User: A tryptophan stands out among the helical residues of this site on the phage gp6-like head-tail connector protein from the Rhizobium/Agrobacterium group. How do edits to an 84-residue minibinder fare against it?
Target sequence: MLVPKRIVAPAASILTLSEIKEHLRIEEDDDAENDLLQALIAVAETYLDGYSGVLGRCMITQTWRYSLYGWPSCRLDLPFPDVSSVIVRYRDDDDVEQILPESQYQVLEGACGSFVRWFDSFSGPSLYDRGDAVQVDMVCGYGDTAAEVPANIIHAAKLMIGAWYENRENIVISNLISQLPISVSAQALLATVRRVGV
Starting binder: SPFRELFKFLLEFKKELEKNLNGDEEDVKEIIKKRFKEFIEKLKDLNREDKQEFGELFVIVARYYFPYLEDVIKEIEEEVKKLQ

Expert: Every structure and binding effect here comes from computation rather than measurement. Each round is compared with the reference, the best design so far.

User: Does F3Q, in the binder's first helix, compromise binding relative to the starting design?

Expert: No, it's predicted to match it. The ring lies against target R168 and I171, whereas glutamine meets N167. The binder shifts and its R4 loses a salt bridge to target D35, apparently at little cost.

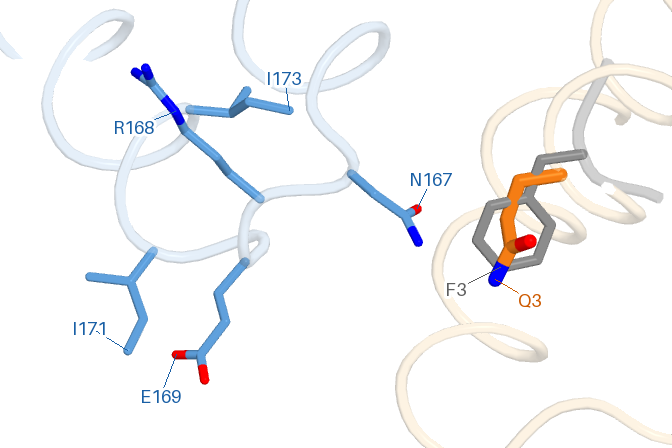
F3Q near target N167, R168 and I171, with the old side chain gray, the new one orange and target residues blue. Throughout, dashed lines are the polar contacts of just the one model drawn; the text follows the consensus of the predictions, so the two can differ.

User: If R4K/K14H were made, would binding suffer?

Expert: No, predicted binding improves, and this becomes the reference. R4 bonds to target D35 and the A32 backbone, while lysine only grazes A32. Histidine rests on target A42, as K14 does. These contacts don't explain the gain.

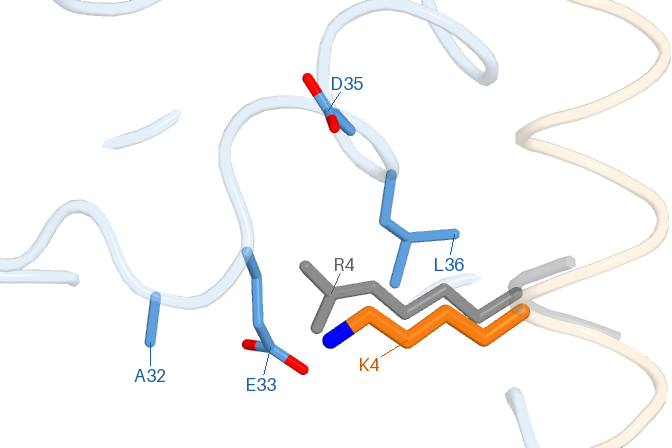
R4K beside target A32 and D35.

User: How does L11M look for binding?

Expert: Poor; modelled binding deteriorates. Methionine keeps leucine's contacts with target Q38 and A39 and adds A42, but binder F7 and E53 lose touch with target I173 and S174. A longer, more flexible chain may fit this helical face less well.

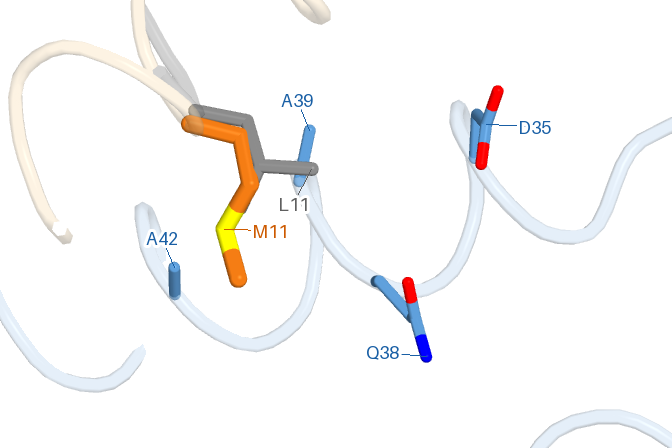
L11M with target Q38, A39 and A42.

User: True or false: F7M/L11V makes the binder weaker.

Expert: True, it's predicted to be weaker. F7 covers a hydrophobic patch of target L36, L40, V43 and I173; methionine gains A39 but gives up L40 and I173. The shorter valine at 11 loses target Q38. Either could be responsible.

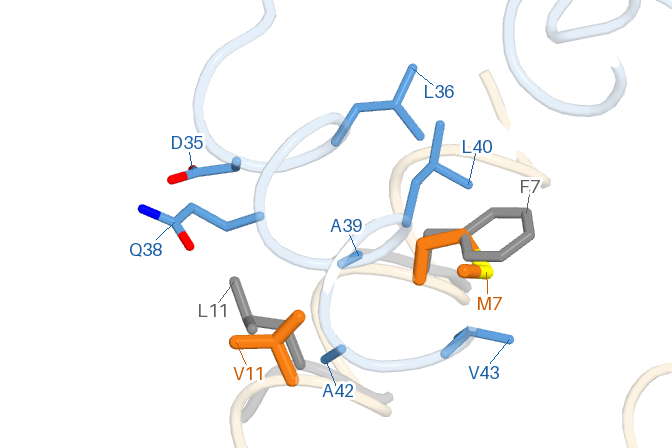
F7M/L11V facing target L36, Q38, A39, L40 and V43.

User: How would you describe the impact of F7L/L21E?

Expert: Negative, going by the prediction. Leucine at 7 retains only target L40. In the binder's loop, glutamate trades L21's packing on target R6, V8 and A9 for a salt bridge to R6, and binder N22 loses its bond to the target I7 backbone. The new charge pair seemingly can't offset those losses.

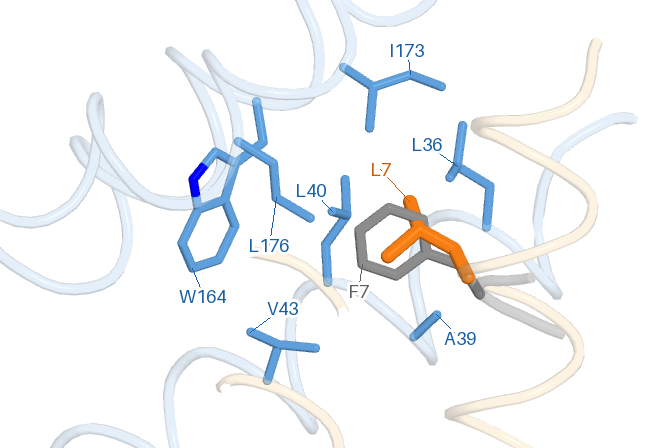
F7L among target L36, L40, V43 and I173.

User: Does F3W/Y64F lose or gain affinity?

Expert: It loses a great deal of predicted affinity. Tryptophan settles against target R168, which F3 only brushes. In the binder's third helix, phenylalanine still lies on target R6, T46 and D49, but lacks the hydroxyl to hydrogen-bond with D49. That is a plausible cause, though the edits aren't separated here.

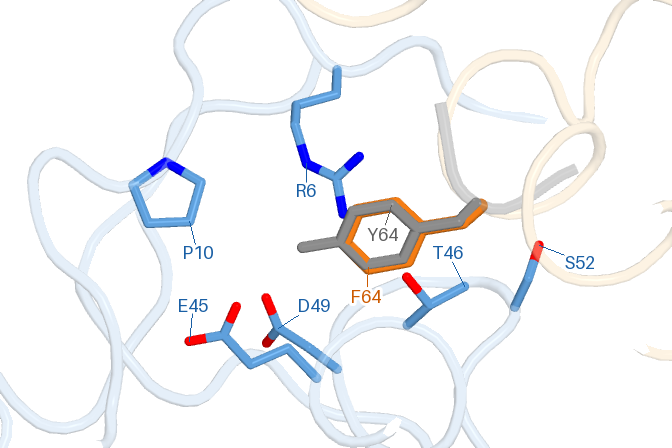
Y64F with target R6, T46 and D49.

User: Does N22S/E49R compromise binding?

Expert: Yes, in the model it does. Serine drops N22's hydrogen bond to the backbone of target I7, a strand residue. Binder E49 rests on target V172, whereas arginine only skims that loop. Both ends of the interface appear to loosen.

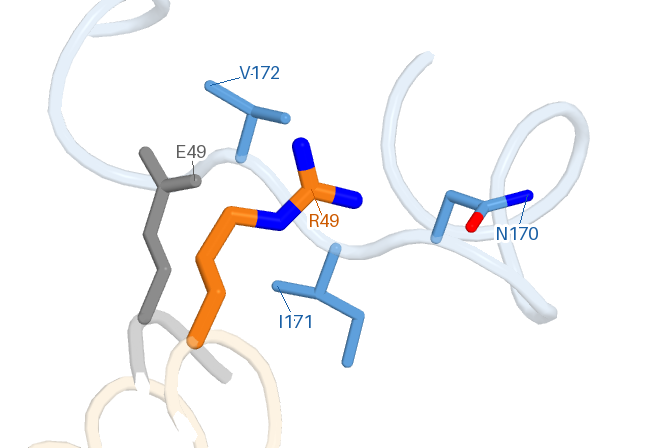
E49R near target N170, I171 and V172.

User: Would binding suffer with N22T/R63D?

Expert: No, it's expected to hold steady. Threonine also loses the bond to target I7. Aspartate keeps R63's backbone bond to target S52 and adds another hydrogen bond to it. The edits may offset each other, or both may matter little.

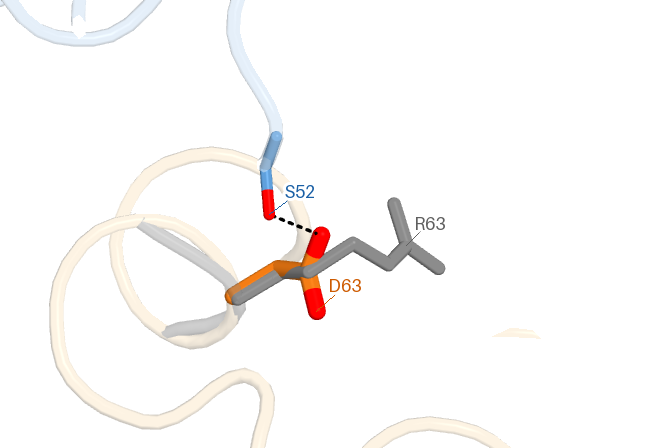
R63D beside target S52.

User: How does L57M/I60N look?

Expert: Very promising: predicted binding improves greatly, giving a new reference. L57 hardly reaches target V43, but methionine extends to V43, Y47 and the tryptophan, W164. I60 simply leans on target T46; asparagine hydrogen-bonds to both its side chain and backbone, and also meets Y47. Flexible sulfur-containing chains suit aromatic surfaces and amides suit hydroxyls, so either or both could contribute.

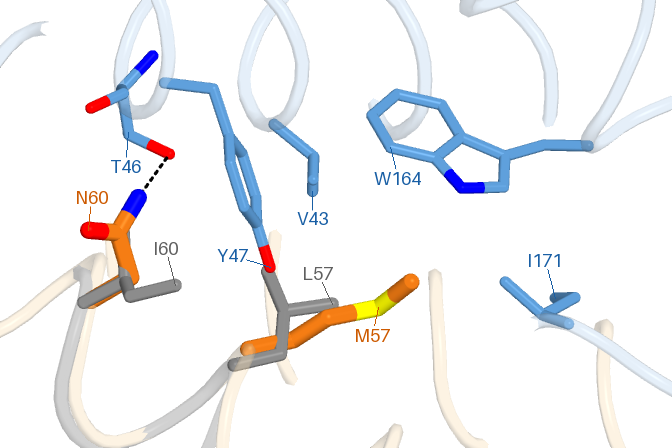
L57M/I60N with target V43, T46, Y47 and W164.

User: True or false: L21W weakens binding.

Expert: True, by prediction. Leucine lies along target R6, I7, V8 and A9, while tryptophan contacts only I7. Binder N22 and N60 also lose their hydrogen bonds, suggesting that the bulky ring disturbs how the binder sits.

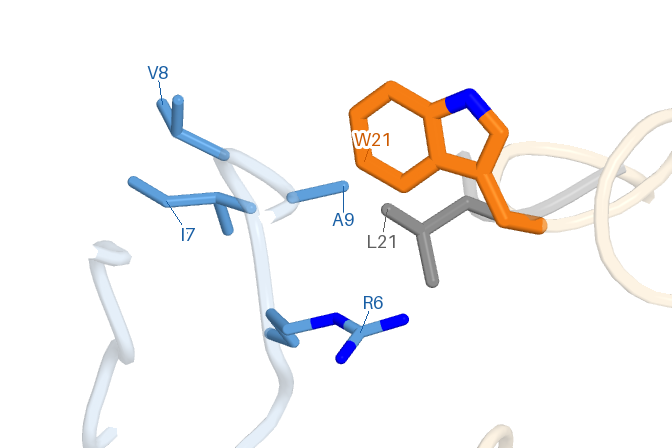
L21W along target R6, I7, V8 and A9.

User: What impact does E70N have?

Expert: Most likely negligible, according to the model. This fourth-helix glutamate scarcely meets target V3, and asparagine has no lasting contact, so there seems little to lose.

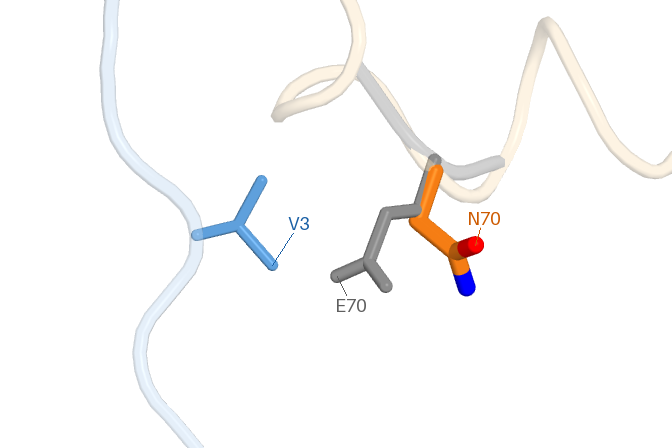
E70N near target V3.

User: Does F54S/E56A lose or gain affinity?

Expert: Neither gain nor loss is predicted. F54 has no consistent partner, and serine just brushes target I173. Position 56 grazes target Y47 with either side chain. Both look peripheral in this design.

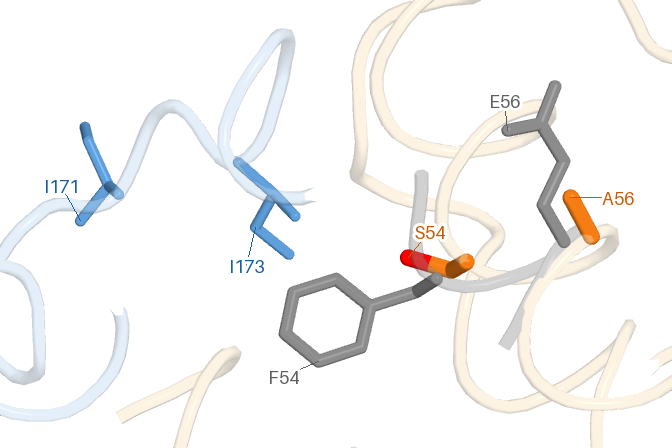
F54S/E56A with target I171 and I173.

User: Does F7M/Y64Q compromise binding?

Expert: Yes, severely, in the prediction. Methionine keeps F7's contacts with target L36, L40 and V43 and adds A39. Glutamine still meets target T46 and bonds to the D49 backbone, but loses tyrosine's packing on R6 and D49 and its backbone bond to R6. Binder N60 lets go of T46 and Y47 too. Both variants replacing Y64 fare far worse, which implicates it, although each carries another edit.

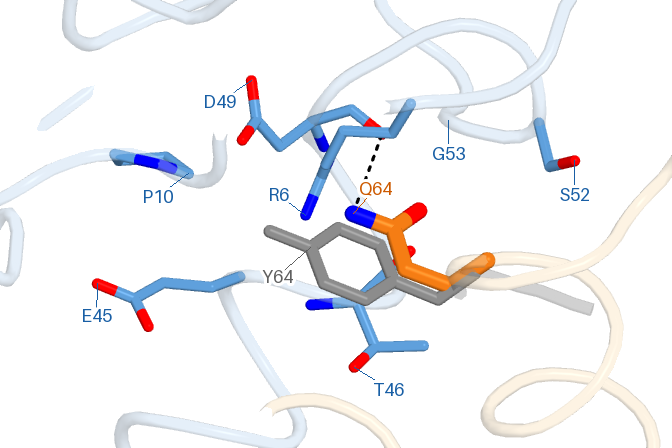
Y64Q with target R6, T46 and D49.

User: If D50N were made, would binding suffer?

Expert: No, computed binding improves, and the edit joins the reference. Aspartate has no stable contact, whereas asparagine hydrogen-bonds to the backbone of target E169 and I171. Its amide can donate to backbone carbonyls, as a carboxylate cannot, and removing negative charge near E169 may also help.

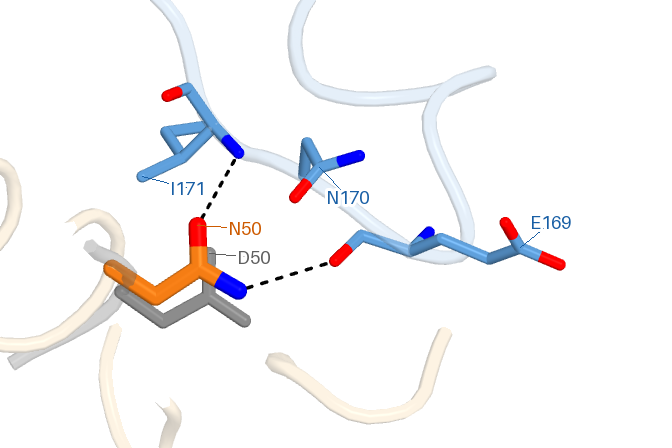
D50N beside target E169, N170 and I171.

User: How does F3W look on its own?

Expert: Unremarkable, with predicted binding about unchanged. Tryptophan exchanges contact with target E169 for L36, R168 and I171. Binder E53 gains bonds to target S174, while N50 loses its bond to E169. This tolerance points to Y64F as the costly half of F3W/Y64F, although the reference has since changed.

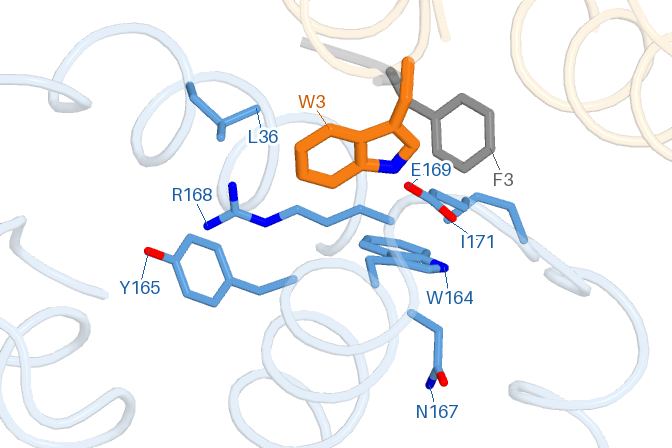
F3W among target L36, R168, E169 and I171.

User: True or false: F3L/L21P makes a weaker binder.

Expert: True, it's predicted to be much weaker. Leucine at 3 meets target R168 instead of E169. Proline loses all of L21's contact with target R6 through A9, binder N22 loses its bond to I7, and the binder shifts. Since position 3 tolerates other substitutions, the rigid proline is the likelier cause.

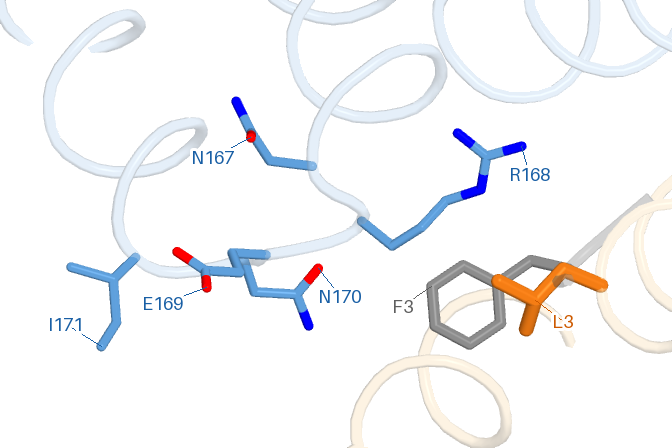
F3L near target R168 and E169.

User: How would you describe the impact of N22V/N50T?

Expert: Negative, the model suggests. Valine rests on target I7 but can't replace asparagine's hydrogen bond there. Threonine at 50 loses the backbone bonds to target E169 and I171, perhaps because it is too short. Neither edit is isolated, though the second removes the bonds that D50N introduces.

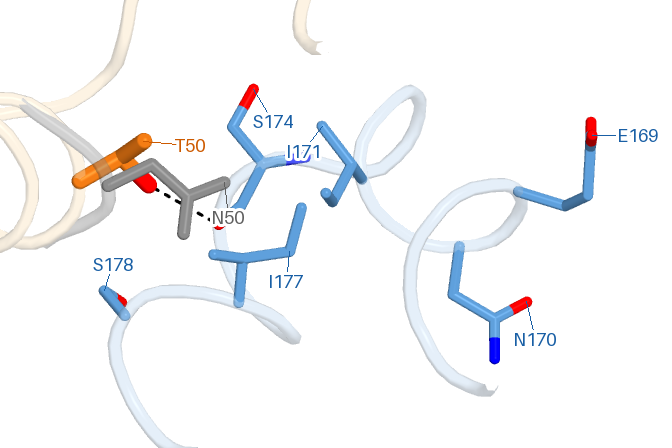
N50T beside target E169, N170 and I171.

User: Which design is best overall?

Expert: The one carrying R4K/K14H/D50N/L57M/I60N. It is predicted to bind far better than the starting design, with a confidently modelled interface.
Final binder: SPFKELFKFLLEFHKELEKNLNGDEEDVKEIIKKRFKEFIEKLKDLNRENKQEFGEMFVNVARYYFPYLEDVIKEIEEEVKKLQ

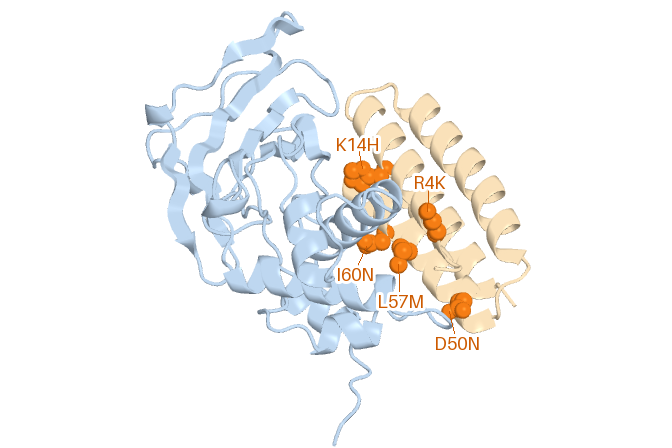
The final complex, with the target pale blue, the binder pale orange and side chains that differ from the start as orange spheres.

User: What does this target want from a binder?

Expert: The predictions favor hydrophobic cover of the target's helical face: phenylalanine at binder position 7 over L36, L40, V43 and W164, leucine at 11 against Q38 and A39, and methionine at 57 reaching V43, Y47 and W164. They also favor leucine at 21 along target R6 through A9, and tyrosine at 64, whose ring lies on target R6 and T46 while its hydroxyl bonds to D49.

Around these, they favor asparagines that pair with target backbone: binder N50 with E169 and I171, N60 with T46 and, less certainly, N22 with I7. The support for F7, N22, M57, N60 and Y64 comes from paired edits, as does that for K4 and H14, whose benefit is unexplained.

Binder positions 3, 54, 56, 63 and 70 appear tolerant of the changes tried. The predictions argue against aspartate at 50, methionine or valine at 11, replacing the ring at 7 or the tyrosine at 64, and putting tryptophan, glutamate or proline at 21.